The target is a rice (Oryza) protein annotated as containing the N-terminal domain of cleavage/polyadenylation specificity factor subunit A. Its site is a set of β-strands and adjoining loops, rich in aromatic and aliphatic side chains.

Target sequence, possibly one domain of the protein: MGGHDELHPHLFRVVFVSSNATTKRSTAFIYNSATFQRIKVATTEMSSVIDGRQNVLIGQILYWHLISHGIVVFNLDTNELHEILVPADALDDVHEANLSIVVPKKGGTGLIAVSGYILQLWTLHNYTLGASTWDLHKIVMLDLCVV

Starting design, a 70-residue minibinder: PIYNIPLFIEPLDEEDEEVSDEELEEIVEEVEEVLEEYLEEEGIDPEDVPFSANVYIGGNLIGNAFIILN

Co-folded model of the target and the binder:
Amino acid sequence: MGGHDELHPHLFRVVFVSSNATTKRSTAFIYNSATFQRIKVATTEMSSVIDGRQNVLIGQILYWHLISHGIVVFNLDTNELHEILVPADALDDVHEANLSIVVPKKGGTGLIAVSGYILQLWTLHNYTLGASTWDLHKIVMLDLCVV
Amino acid sequence: PIYNIPLFIEPLDEEDEEVSDEELEEIVEEVEEVLEEYLEEEGIDPEDVPFSANVYIGGNLIGNAFIILN
């Protein structure tokens, strides 16, 4: 099935978010494959650059990890681009925490932090322009005792 | 699971590994073209699987492209 326009362009967009260590700036572009139009929709300052390990779409919000333990947040409905910080307690002194953005059972946005034998589940609360907080929802001690 | 691939773009200036703000728009256009070609060549339909690409220029990760169905 070769042929003309294998992709269905009018149903498909590319969201490109850049990060630049020198300028400390991140820029979001939206490309619409149906119209071939590219629009720069946001530019903001960021503390660091995207680290490329995880990206995720939850609802209408895209998330990327930064190297500096920040998170880039892009809202597809408002075209708002900004940074939120991971909870300080998730970092806990050393660069040994493994961070993953997840969807909790009740929905919304969560963060799993694993450091040593401790797993923390955080939930994002009061997410608004410039005012986001993380609530610690659960702590699990990872038991190495295998059955 | 999300497909996430590396996408390597040639530097706009042979010696310049840093991307200026002015160069960024040209690079974004190239990323869009390469990404569309990749999806077509591989037969990947974004409706079937979430897809993203880490975009590298001169070994530097400069951003991520995420495919949104809408």

All structures and binding effects here are computed, not measured. In the starting model, binder strand 3 makes backbone hydrogen bonds along the target from L11 to S19. Helix 1 lies across target V14, F16, F29, Y31 and R38, and strand 2 reaches target G52 and N55. Each round mutates the working design, meaning the best binder so far, and is judged against it.

Round 1 tests F8Y/V28A, and the binder's predicted hold on the target is stronger. In helix 1, V28 rests against target F16, F29 and R38, while A28 keeps only the two rings. Nearby, binder L24 gains target T27 and binder I27 gains target F16, so a smaller side chain may let the helix settle better. Position 8, in strand 1, has no lasting target contact as either residue. The two mutations arrive together, so neither can take the credit alone, and both enter the working design.

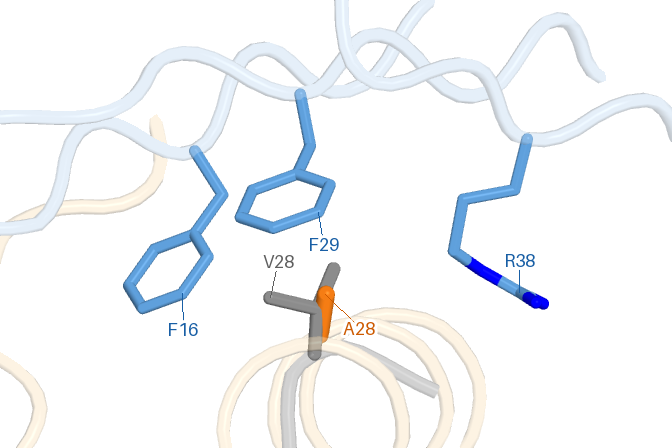
V28A with target F16, F29 and R38, showing the old side chain in gray, the new one in orange and target residues in blue. Only one of the repeated predictions is pictured each time, with dashes for its possible hydrogen bonds; only those that persist from model to model count as bonds in the text.

In round 2, the computed outcome for E32A/A65R is a large loss. Helix residue E32 gives up its salt bridge to target R38 and its packing on target Y31. In strand 3, A65 sits against target F16, whereas R65 finds no stable partner, and the binder adopts a different pose. A long, charged side chain may not fit there, though the two effects cannot be separated. The pair is dropped.

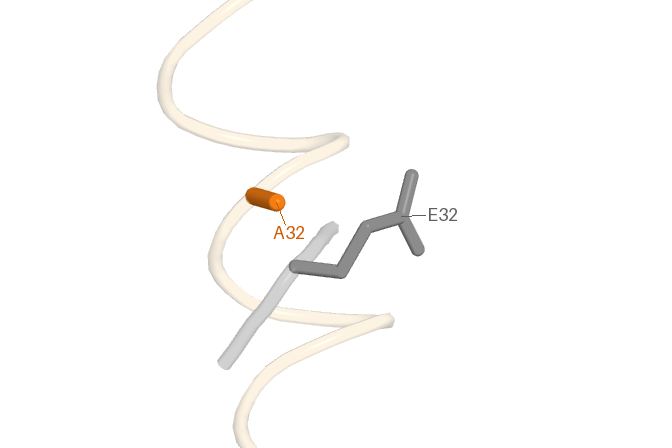
E32A, with the old binder laid onto the new pose and no target residue near enough to draw.

Round 3 applies F66I, which is predicted to be binding-neutral. This strand 3 position keeps its backbone hydrogen bond to target V15 and its contact with target L62, but no longer reaches target N55 and L57. The ring's extra reach seems dispensable when another hydrophobic residue replaces it. The working design keeps F66.

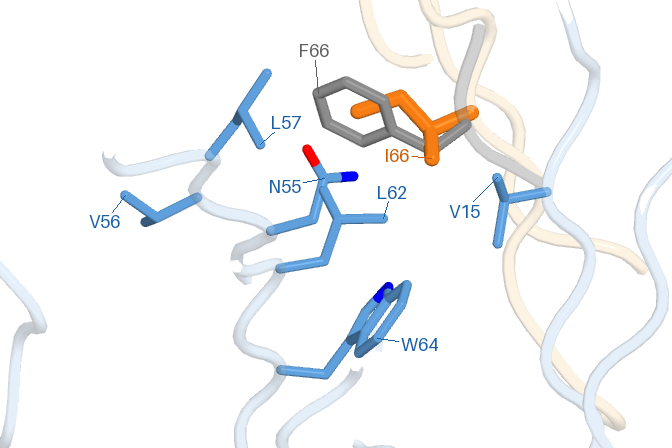
F66I among target V15, N55, V56, L57, L62 and W64.

In round 4, E18S/N70Y keeps modelled binding steady. Binder loop residue E18 only grazes target T22, and S18 has no regular partner. At the binder's C-terminus, Y70 retains the backbone bond to target L11 and exchanges a hydrogen bond to target R13 for one to target N32. Its broader packing brings no net benefit in this pair, and neither mutation is kept.

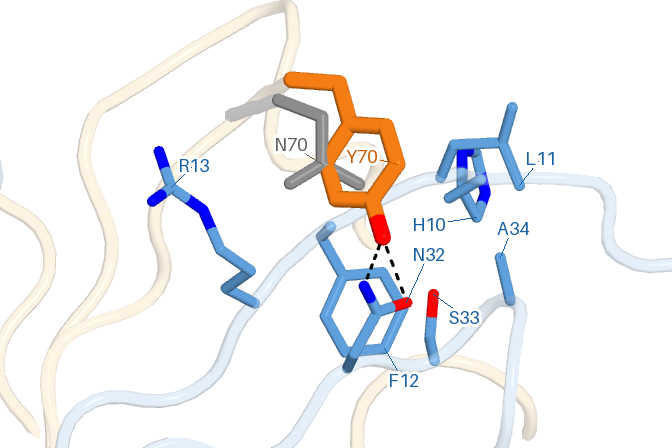
N70Y near target L11, F12, R13 and N32.

Round 5 considers A28N. Relative to the working design, predicted affinity is lowered. Asparagine touches target F16 and F29 just as alanine does, but binder L24 and I27 lose the contacts gained in round 1. A larger, polar amide probably sits poorly against aromatic rings, where it sheds water without gaining a good hydrogen-bond partner. A28 stays.

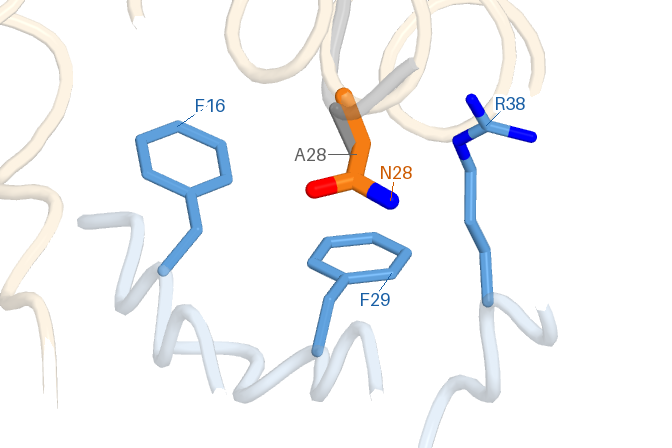
A28N facing target F16, F29 and R38.

With E25M in round 6, the binder's modelled grip is unchanged. Methionine preserves this helix position's contact with target F29 and adds target R38, while binder L24 loses target S18 and T27. The new packing may simply offset what is lost, and the mutation is not carried forward.

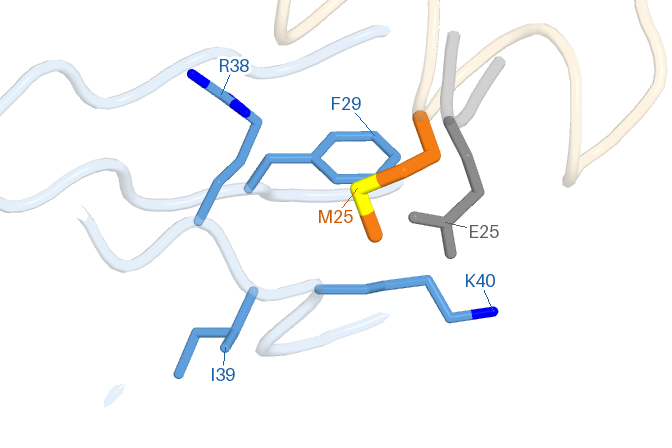
E25M beside target F29, R38, I39 and K40.

For E25H/E40D in round 7, the predicted result is a wash. H25 leaves target F29 and hydrogen-bonds to target R38. Farther along the helix, D40 no longer holds a negative charge close to target E6, as E40 does. The pose shifts, and binder L24 again loses target S18 and T27, so the interface appears rearranged without being improved. Both mutations are set aside.

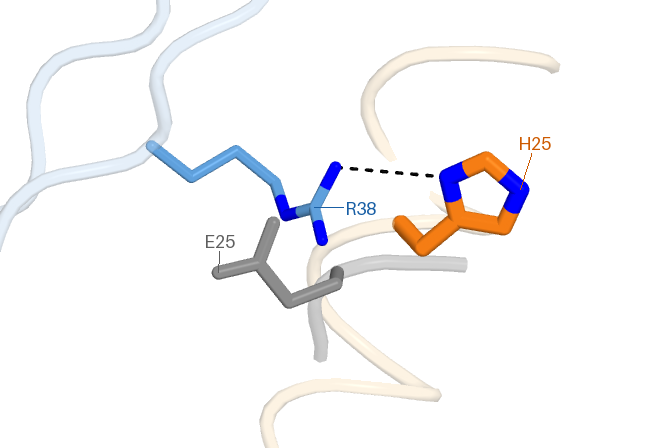
E25H and target R38, with the old binder superposed on the new pose.

Round 8 introduces L69P, which favors binding in the model. At the end of strand 3, leucine and proline alike only brush target L11, F12 and R13. The new contacts arise elsewhere: binder D45 hydrogen-bonds to target H10, and binder P46 packs against target F12. Proline restricts the backbone, so it may act indirectly by shaping this end of the binder. L69P joins the working design.

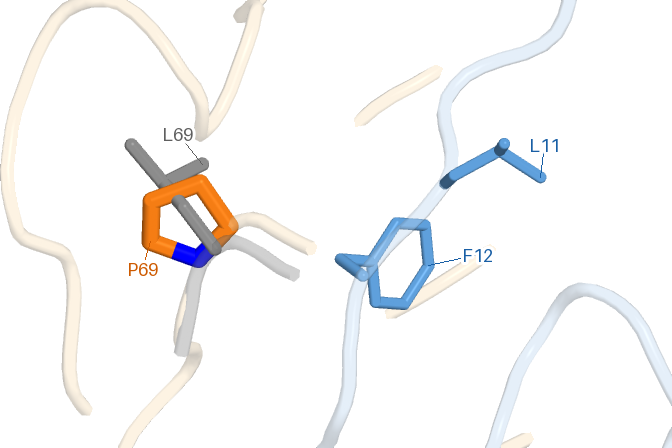
L69P next to target L11 and F12.

In round 9, E32P leaves predicted binding level. Proline still touches target Y31 but loses the salt bridge and packing with target R38, which gains a hydrogen bond with the backbone of binder E29. The salt bridge therefore looks dispensable. Proline usually strains a helix, so its tolerance here should not be generalized. E32 is retained.

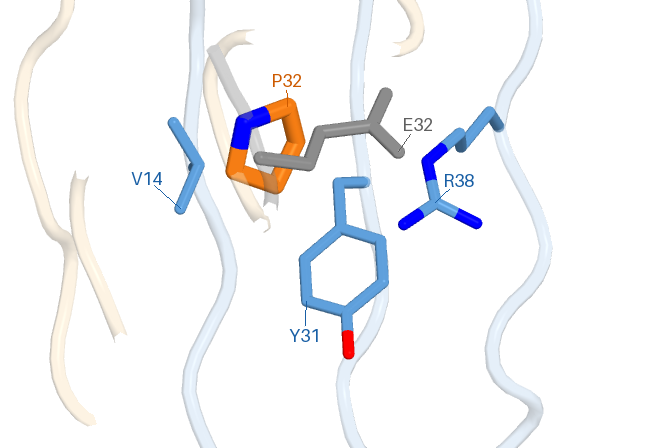
E32P with target V14, Y31 and R38.

Round 10 takes up L35D/A65G, and expected affinity is sharply lowered. Beforehand, helix residue L35 lightly touches target V14 and binder A65 meets target F16. The variant cannot be placed reliably, so its contacts are unknown. Aspartate brings charge to a nonpolar patch, while glycine removes a methyl group and tends to loosen a strand. Either could be responsible, and both are discarded.

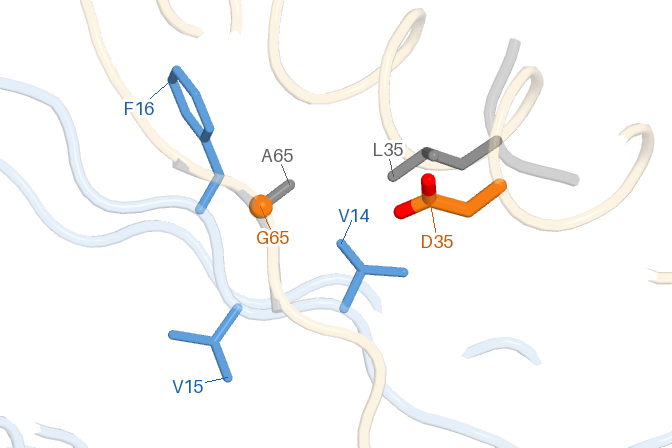
A65G and L35D with target V14, V15 and F16.

In the E14D/A65I variant of round 11, the computed hold on the target is weaker. Binder loop position 14 has no persistent target contact either way. I65 reaches target V14 as well as F16, but binder I27 loses target F16 and binder E36 loses its packing on target F12 and Y31. Added bulk on the strand plausibly displaces the helix. The working design is unchanged.

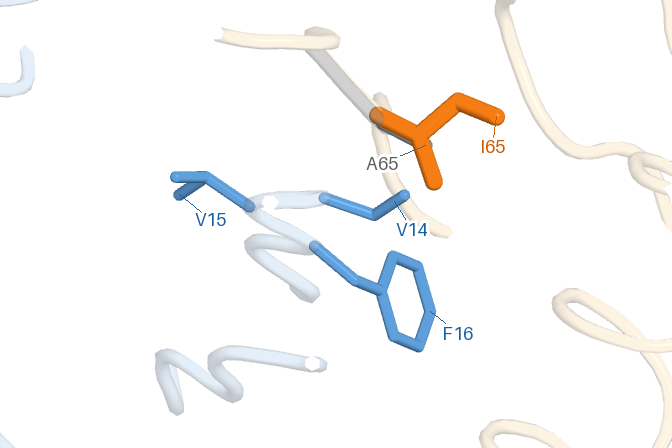
A65I alongside target V14, V15 and F16.

The modelled outcome for E29T/A65M in round 12 is a large loss. In the helix, T29 hydrogen-bonds to target R38, against which E29 packs. M65 spans target V14 and F16, while binder L24, I27 and A28 lose target T27, F16 and F29, respectively. The resemblance to round 11 suggests crowding at position 65, although E29T may contribute. Neither is kept.

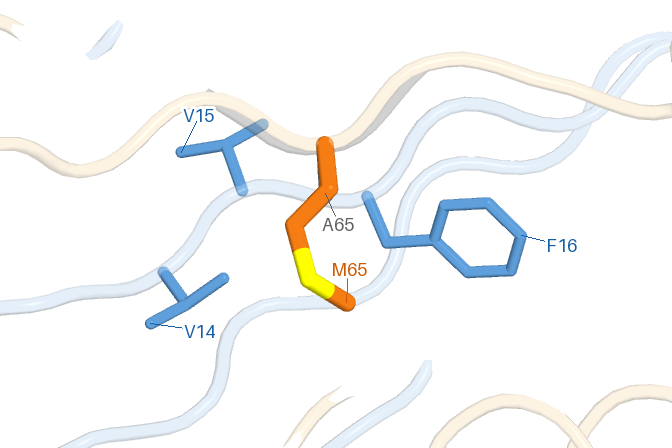
A65M beside target V14, V15 and F16.

Applied in round 13, L61E/N64Q is predicted to disfavor binding. Both positions lie in strand 3. L61 rests against target D51, whereas E61 merely skims target G52. Q64 keeps the bonds to target V17 and W64 and adds others to target G52 and N55. Placing a carboxylate near target D51 may cost more than these bonds return, but the pair leaves the cause open and is rejected.

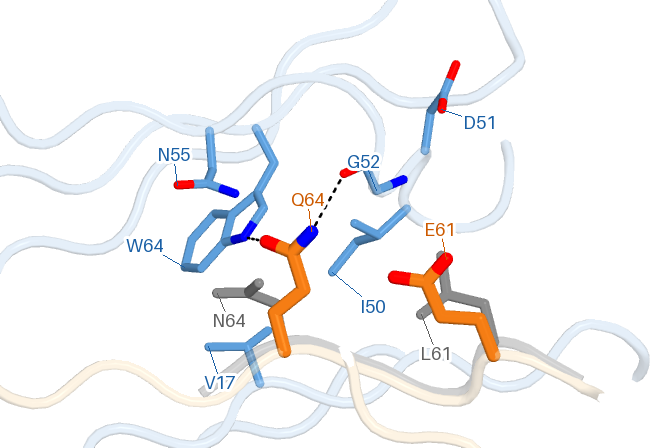
N64Q and L61E with target V17, I50, D51, G52, N55 and W64.

In round 14, D21E keeps computed binding steady. Near the start of the helix, the longer side chain preserves the salt bridge to target R25 and adds one to target K40. Ion pairs that compete with water often yield little, which may apply here. D21 remains.

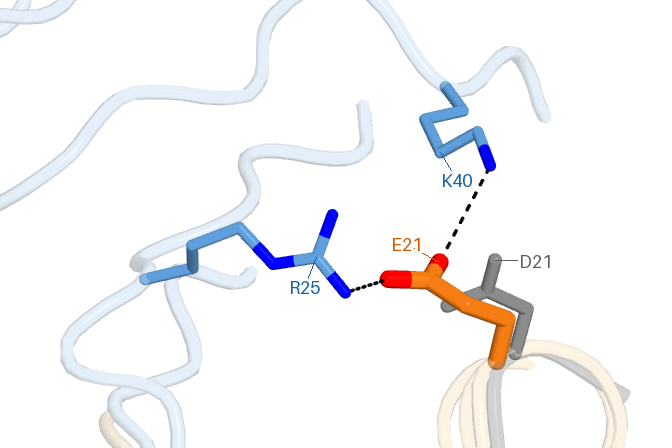
D21E with target R25 and K40.

Round 15 considers A65F/P69H. Relative to the working design, predicted affinity is greatly lowered. Before the change, binder A65 lies against target F16 and binder P69 grazes target L11, F12 and R13. The variant has no trustworthy pose, so there are no new contacts to explain the result. A phenyl ring may be too bulky for position 65, and histidine removes the proline that helps in round 8, so either or both could be at fault. Neither is kept.

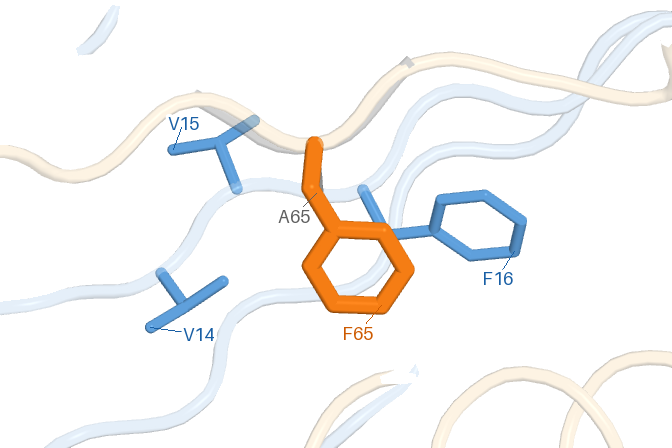
A65F with target V14, V15 and F16.

In the L7I/P50Q variant of round 16, the binder's modelled hold on the target is stronger. In strand 2, P50 has no settled target contact, but Q50 packs against target L57 and hydrogen-bonds to its backbone. Binder L35 also closes onto target V14, while binder D21 loses its salt bridge. Position 7, in strand 1, stays out of the interface. The glutamine offers the more visible explanation, but the pair does not isolate it. Both mutations are carried forward.

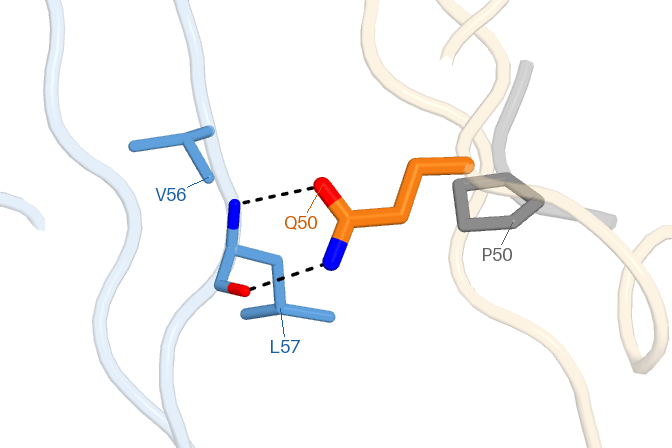
P50Q near target V56 and L57.

For E32K in round 17, the expected binding outcome is a loss. Lysine retains target Y31 but loses target R38. Binder L35 also loses its packing on target V14, and binder E36 its hydrogen bond to target Y31. Since proline gives up the same salt bridge without penalty, repulsion between lysine and target R38 is the likelier cause. E32 stays.

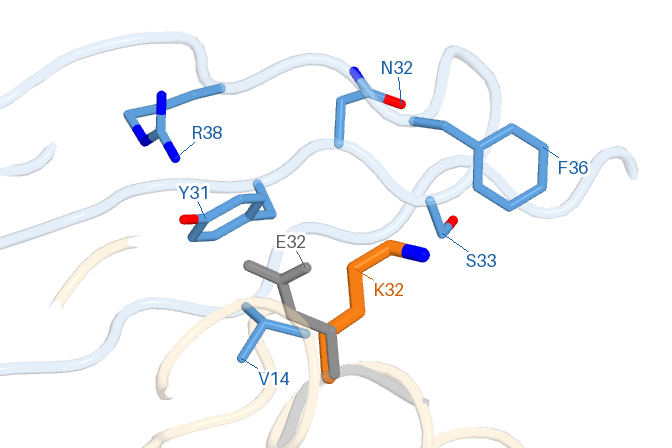
E32K with target V14, Y31, N32, S33, F36 and R38.

The best design overall comes from round 16. It carries L7I/F8Y/V28A/P50Q/L69P, has a confidently modelled interface and is predicted to bind far better than the starting design.

Final design: PIYNIPIYIEPLDEEDEEVSDEELEEIAEEVEEVLEEYLEEEGIDPEDVQFSANVYIGGNLIGNAFIIPN

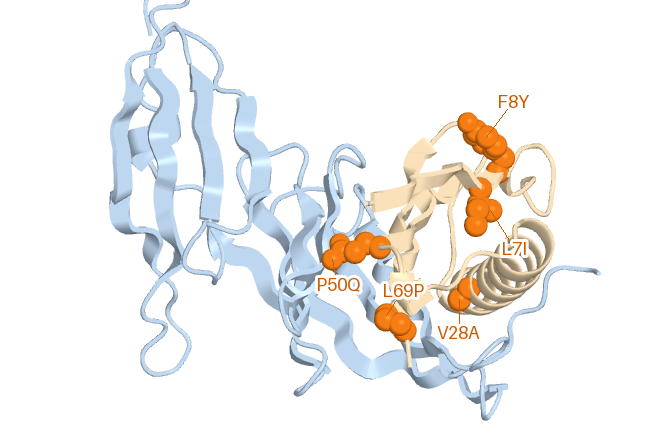
The whole final complex, with the target in pale blue, the binder in pale orange and the side chains that differ from the start as orange spheres.

The predictions favor a binder that pairs a strand with the target's sheet and lays a helix over the neighboring aromatic rings. In the final model, binder I62, N64, F66 and I68 make backbone hydrogen bonds to target S19, V17, V15 and R13. Hydrophobic side chains at binder positions 66 and 68 cover target L62, with phenylalanine and isoleucine about equal at 66. Along the helix, nonpolar L24, I27, L35 and L39 cover target F29, F16, V14 and F12. The fit seems tightest around target F16, where alanine is the preferred residue at binder positions 28 and 65. Every replacement of A65 fares worse, although each comes with a second mutation.

Toward the edges, the models favor proline at binder position 69 and, as part of a pair, a glutamine at 50 that reaches the backbone of target L57. Binder positions 21, 25 and 70 tolerate the changes tried, but their extra contacts bring no computed gain. The predictions argue against a polar amide at 28, added bulk at 65 and a positive charge at 32, beside target R38. Less certainly, because they appear only in pairs, they also argue against glycine at 65 and acidic side chains at 35 and 61.